Client: The target is a thiamine-binding protein domain-containing protein: MVIADIAVMPLRPYKGEEEMYKVVDACIAEIEKSGLKCEIGAMSTTVEGDFDEVFELLKKVHKIPFNLGCERVITVARVDEKAGGLTIDEKLRNHR

The starting binder is an antibody Fv: VH: QVQLVQSGAEVKKPGSSVKVSCKASGYTFTNYDISWVRQAPGQGLEWIGGIDPEKDETNYNAKFQGRVTITVDKSTTTAYMELSSLRSEDTAVYFCARTAELHRTYLLNVWGQGTTVTVSS VL: DIQMTQSPSSLSASVGDRVTITCKASQSIGEAVAWYQQKPGKAPKFLIMADGLMFMGVPDRFSGSGSGTDFTLTISSLQPEDFATYFCQQGYSYPLTFGQGTKLEIK

Where do they meet?

Consultant: The site is mostly helical. Target I64, N67 and L68 lie at its center, flanked by charged E19, K22, E30, K33 and K63. Heavy-chain CDR-H3 and light-chain CDR-L2 supply most contacts. Numbering is sequential along each chain, and residues without a heavy-chain or light-chain label are the target's. All structures and outcomes here are computed predictions, plausible but unconfirmed by experiment.

Client: What does the first trial, heavy-chain R98→G/R104→T, do?

Consultant: In CDR-H3, heavy-chain R98 grazes F66 and N67, while heavy-chain R104 forms a salt bridge with E30, rests against K33 and lies near the like-charged K60. The ranking is essentially unchanged, so the starting design stays. Neither replacement keeps a steady contact, suggesting that these arginines together add little net benefit.

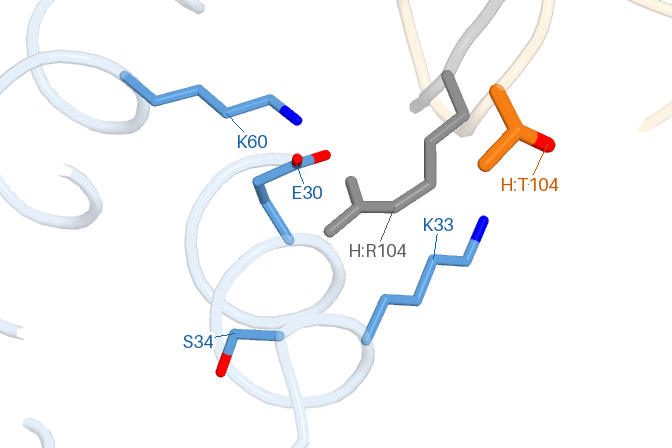
Heavy-chain R104→T, with the old side chain gray, the new one orange, and target E30, K33, S34 and K60 blue. Dashes in these pictures mark polar contacts in a single prediction; a bond that most other predictions lack is treated as absent in the text.

Client: What about heavy-chain N109→R?

Consultant: This CDR-H3 asparagine hydrogen-bonds to the backbone of N67. Computed binding goes down sharply. The variant has no reliable placement on the target; arginine is probably too long to reproduce the short amide's bond.

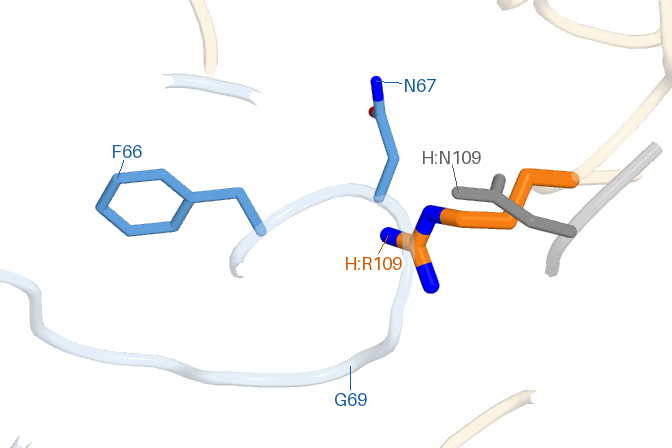
Heavy-chain N109→R beside target F66, N67 and G69.

Client: And light-chain L53→V/F55→W?

Consultant: In CDR-L2, the leucine touches A26 and L68, and the phenylalanine L68 and G69. The pair ranks far higher and becomes the best design so far. Both replacements keep those partners, while heavy-chain H103 gains contacts with A29 and E30, and light-chain D51 loses its salt bridge to K33. A broader ring beside a smaller neighbor may fit better around L68, but this trial cannot separate the two.

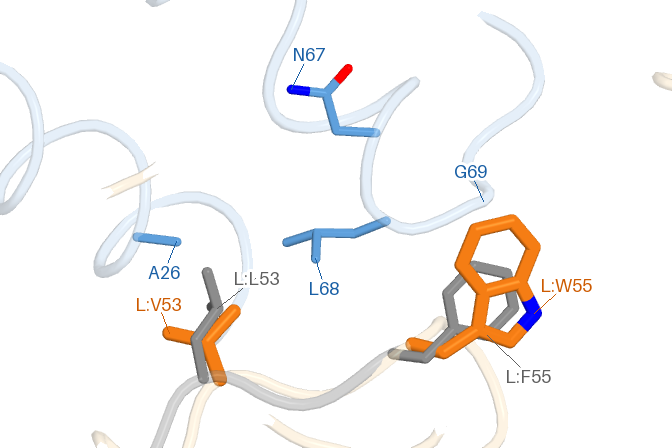
Light-chain L53→V/F55→W with target A26, N67, L68 and G69.

Client: How does heavy-chain L102→W fare on that design?

Consultant: This CDR-H3 leucine nestles against the nonpolar I64 and L68. Tryptophan underperforms badly in silico. No dependable structure emerges, but the space plausibly cannot hold so large a ring.

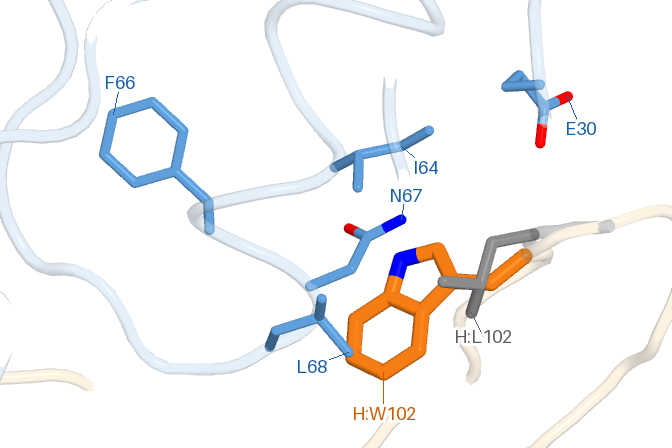
Heavy-chain L102→W overlaid on the earlier pose, near target I64, N67 and L68.

Client: What happens with heavy-chain N31→D/light-chain M56→S?

Consultant: The CDR-H1 asparagine just brushes K63. The CDR-L2 methionine lies against Y14, E19, G69 and C70, and its backbone hydrogen-bonds to that of L68. This variant ranks far lower, with its position on the target uncertain. Lost methionine packing could be responsible, though this trial alone cannot assign blame.

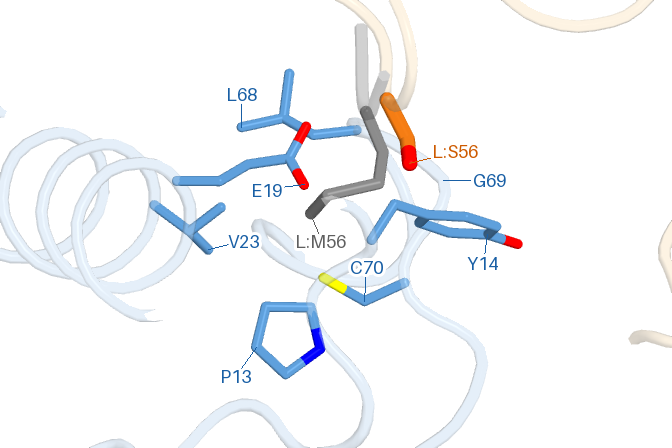
Light-chain M56→S overlaid on the earlier pose, near target Y14, E19, L68 and C70.

Client: And heavy-chain N31→D by itself?

Consultant: Replacing that asparagine, with its faint K63 contact, makes computed binding go up, and the mutation is carried forward. Aspartate sits against K63 and forms a salt bridge, the likely source of the gain. That points to the serine as the liability in the previous pair.

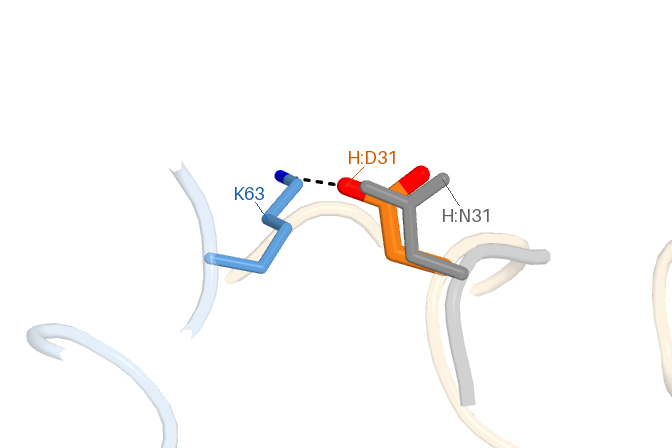
Heavy-chain N31→D beside target K63.

Client: What comes of heavy-chain Y32→N/light-chain W55→V?

Consultant: The CDR-H1 tyrosine presses against N67 and hydrogen-bonds to it, while the tryptophan covers N67, L68 and G69. The pair ranks lower. Asparagine now only skims N67, valine only skims L68, and heavy-chain R98 and E101 lose hydrogen bonds. Shrinking both aromatics probably leaves this stretch poorly covered.

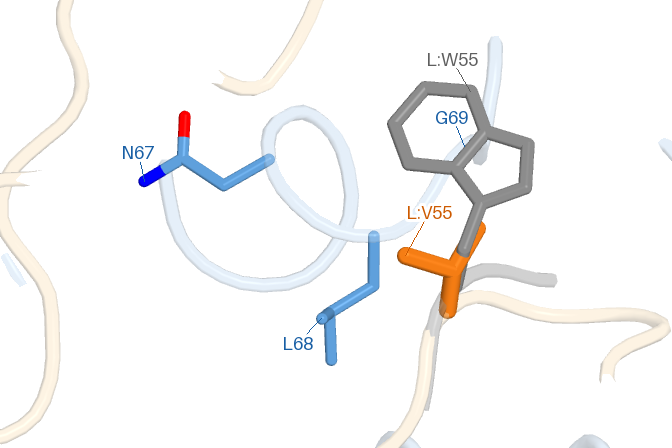
Light-chain W55→V with target N67, L68 and G69.

Client: What if the only mutation is light-chain W55→F?

Consultant: This returns the ring over N67, L68 and G69 to phenylalanine, and computed binding goes down steeply. Phenylalanine retains L68 and G69 but misses N67, so tryptophan's reach likely contributes to the earlier gain. Size is not the whole explanation, since the pair containing valine suffers less.

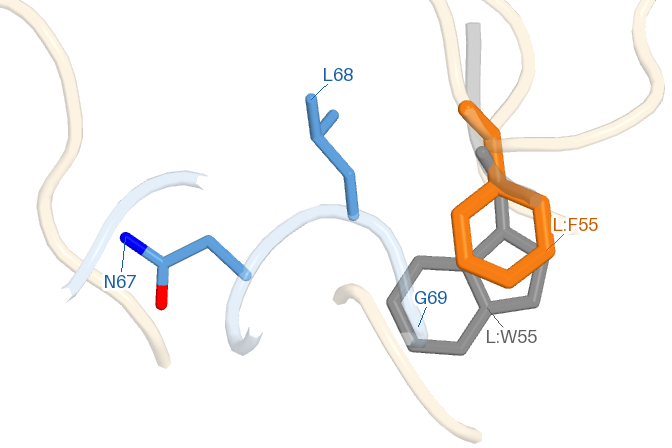
Light-chain W55→F with target N67, L68 and G69.

Client: How about heavy-chain R104→D/light-chain M56→S?

Consultant: Here the arginine hydrogen-bonds to the backbone of K33, and the methionine touches P13, E19, L68, G69 and C70. The variant ranks about level and is not adopted. Aspartate hardly reaches K33; serine keeps the L68 backbone bond and G69 contact, and hydrogen-bonds to E19. That bond may offset lost packing, but the contacts do not explain why serine is tolerated here and not earlier.

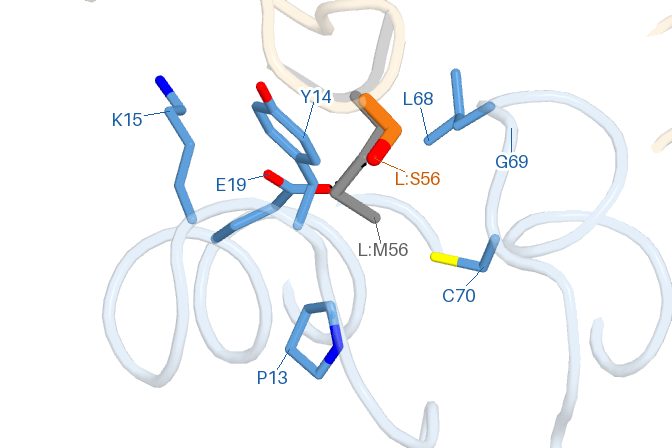
Light-chain M56→S among target P13, E19, L68, G69 and C70.

Client: What does heavy-chain E101→R/N109→S do?

Consultant: Both CDR-H3 residues hydrogen-bond to N67, the glutamate through its own backbone. The combination heavily underperforms in silico and yields no trustworthy complex. Serine may be too short to keep its bond, or the charge reversal may unsettle the loop.

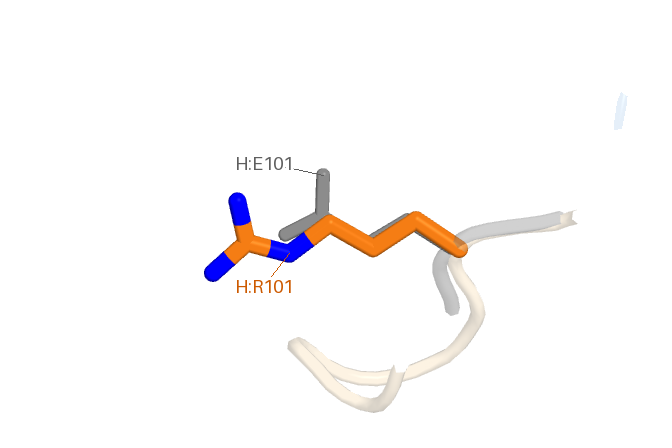
Heavy-chain E101→R overlaid on the earlier pose, with no target residue close enough to draw.

Client: And heavy-chain D31→E/N109→R?

Consultant: The aspartate pairs with K63, and the asparagine bonds to the N67 backbone. The result ranks far lower, with no clear binding geometry. Glutamate preserves the charge, whereas this arginine is already damaging alone, making it the likelier cause.

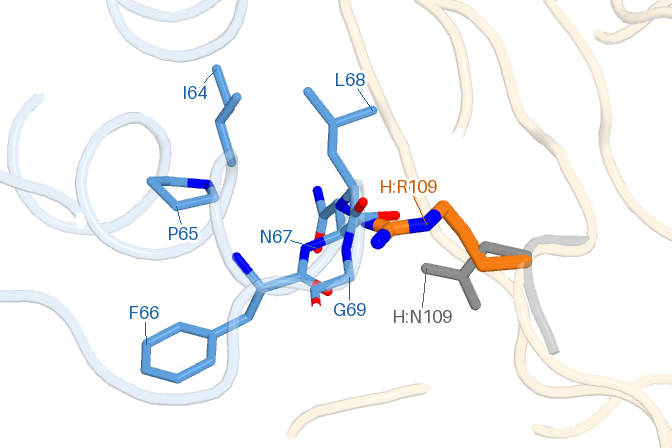
Heavy-chain N109→R overlaid on the earlier pose, near target F66, N67 and L68.

Client: What about heavy-chain L102→I/light-chain M54→R?

Consultant: The leucine contacts I64 and L68, and this CDR-L2 methionine only grazes L68. Computed binding goes up, and both mutations join the best design so far. Isoleucine touches N67 as well as I64 and L68, and light-chain D51 regains its salt bridge to K33. The arginine sits near the like-charged K22, hardly an obvious advantage. Isoleucine's branching may fit more snugly, but neither mutation is tested alone.

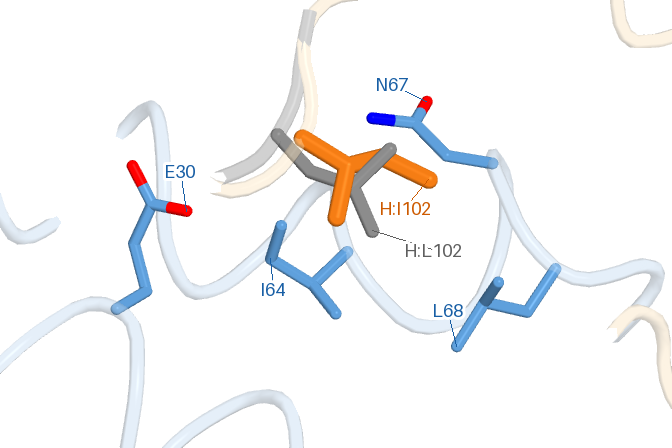
Heavy-chain L102→I with target E30, I64, N67 and L68.

Client: How does heavy-chain N109→L compare?

Consultant: The asparagine still holds the N67 backbone, and swapping it for leucine ranks far lower. The model cannot place this variant reliably. Leucine is similar in size but its side chain cannot hydrogen-bond, which suggests the polar amide is what matters.

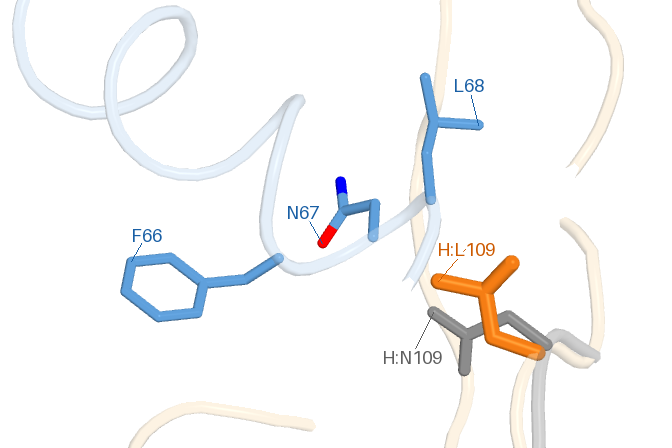
Heavy-chain N109→L overlaid on the earlier pose, near target F66, N67 and L68.

Client: And light-chain W55→Y/M56→S?

Consultant: The tryptophan spans N67 to G69, while the methionine now touches P13, K15, E19, M20 and C70. Computed binding goes down a long way, leaving the new contacts uncertain. Trimming both neighbors probably removes too much of CDR-L2's packing surface.

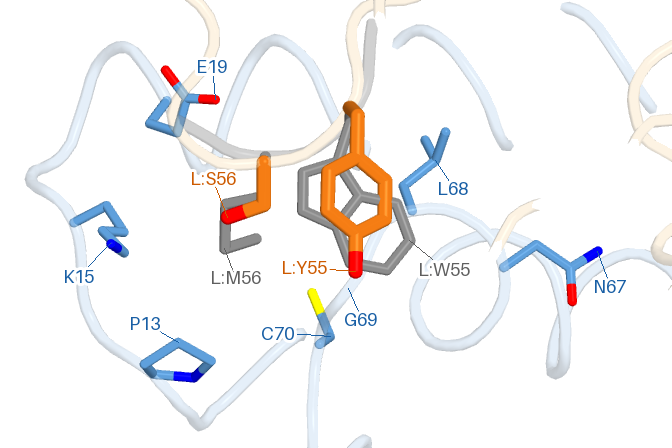
Light-chain W55→Y/M56→S overlaid on the earlier pose, near target P13, E19, N67 and L68.

Client: What follows from heavy-chain D31→W/light-chain M56→R?

Consultant: These replace the salt-bridge partner of K63 and the methionine lying among P13, M20 and C70. In silico, the variant underperforms severely, and no convincing arrangement appears. Tryptophan cannot pair with lysine's charge, and arginine would bring a charge into a partly nonpolar patch near K15; either could hurt.

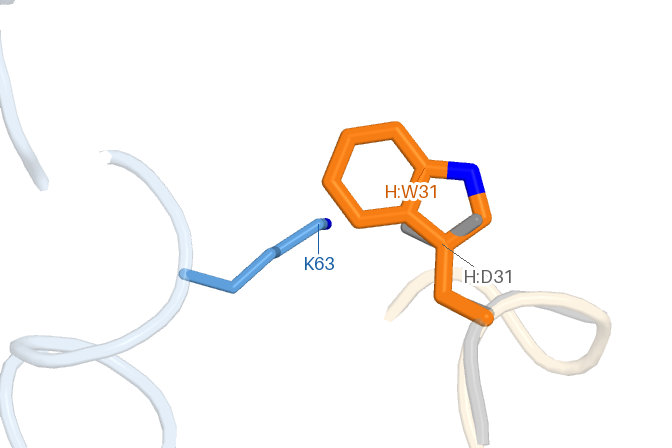
Heavy-chain D31→W overlaid on the earlier pose, beside target K63.

Client: What about heavy-chain H103→V/light-chain V53→F?

Consultant: The CDR-H3 histidine lies along A26, A29, E30 and K33, hydrogen-bonding to the A26 backbone and, through its own backbone, to E30. The valine touches A26 and L68. This pair ranks far lower and has no well-defined fit. Losing the histidine's side-chain bond, crowding A26 with phenylalanine, or both may account for it.

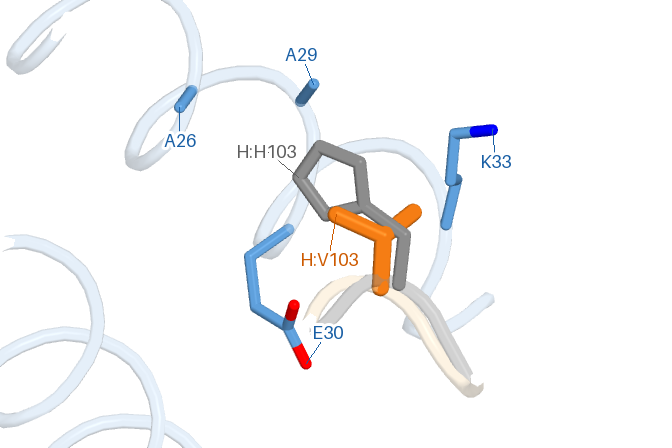
Heavy-chain H103→V overlaid on the earlier pose, near target A26, A29, E30 and K33.

Client: And heavy-chain D31→I?

Consultant: The aspartate both touches K63 and pairs with its charge. With isoleucine, computed binding goes down. The touch survives but the salt bridge does not, supporting charge as the useful feature here.

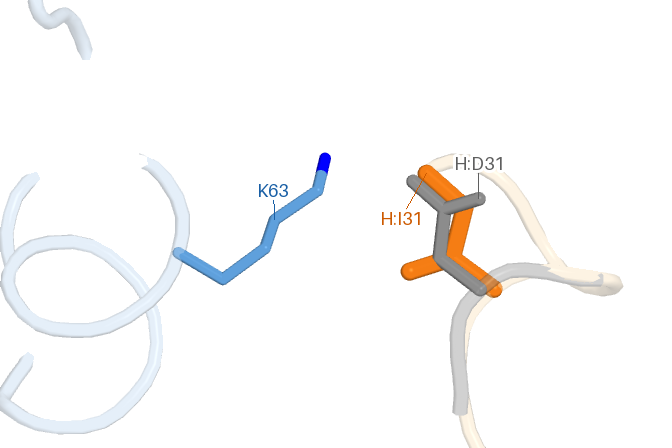
Heavy-chain D31→I beside target K63.

Client: How does light-chain E31→K/M56→S do?

Consultant: The CDR-L1 glutamate forms a salt bridge with K33, and the methionine occupies its patch between P13, E19 and C70. The variant ranks far lower, without a credible docked structure. Lysine may repel K33 while serine gives up packing, but their shares are unknown.

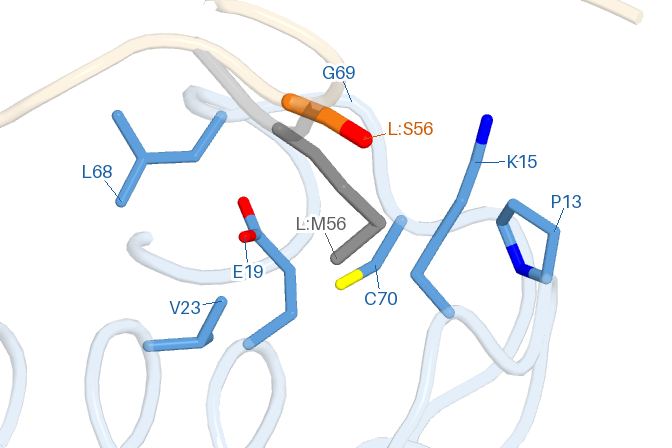
Light-chain M56→S overlaid on the earlier pose, near target P13, K15, E19 and C70.

Client: Which design is best overall?

Consultant: The one carrying heavy-chain N31→D/L102→I and light-chain L53→V/M54→R/F55→W, which ranks far higher than the start and has a confidently predicted interface: VH: QVQLVQSGAEVKKPGSSVKVSCKASGYTFTDYDISWVRQAPGQGLEWIGGIDPEKDETNYNAKFQGRVTITVDKSTTTAYMELSSLRSEDTAVYFCARTAEIHRTYLLNVWGQGTTVTVSS VL: DIQMTQSPSSLSASVGDRVTITCKASQSIGEAVAWYQQKPGKAPKFLIMADGVRWMGVPDRFSGSGSGTDFTLTISSLQPEDFATYFCQQGYSYPLTFGQGTKLEIK

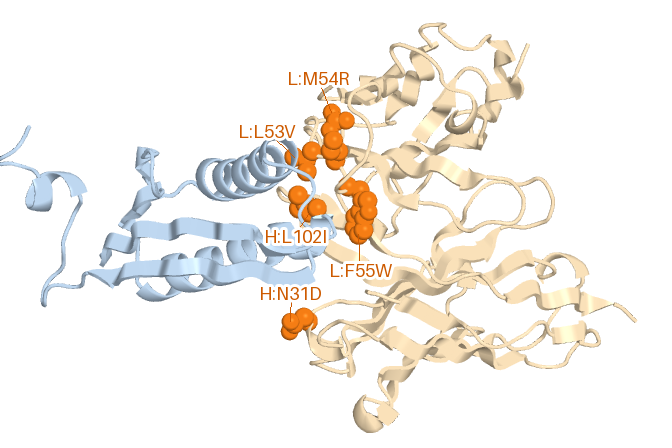
The whole final complex, with the target pale blue, the binder pale orange, and side chains that differ from the start as orange spheres.

Client: So what does this target want from a binder?

Consultant: The predictions favor close packing and hydrogen bonds around target I64 to G69. That means tryptophan at light-chain 55, a branched aliphatic residue at heavy-chain 102, and asparagine at heavy-chain 109 to reach the N67 backbone. On the weaker evidence of paired mutations, they also favor tyrosine at heavy-chain 32, histidine at heavy-chain 103, a small nonpolar residue at light-chain 53, and methionine at light-chain 56, where serine is tolerated in only one combination.

At the rim, they favor acids facing the target's lysines, most clearly aspartate at heavy-chain 31 opposite K63, and possibly glutamate at light-chain 31 opposite K33. Heavy-chain 104 appears permissive. They argue against a bulky ring at heavy-chain 102, a smaller side chain at light-chain 55, a nonpolar residue at heavy-chain 31, and giving up the amide at heavy-chain 109.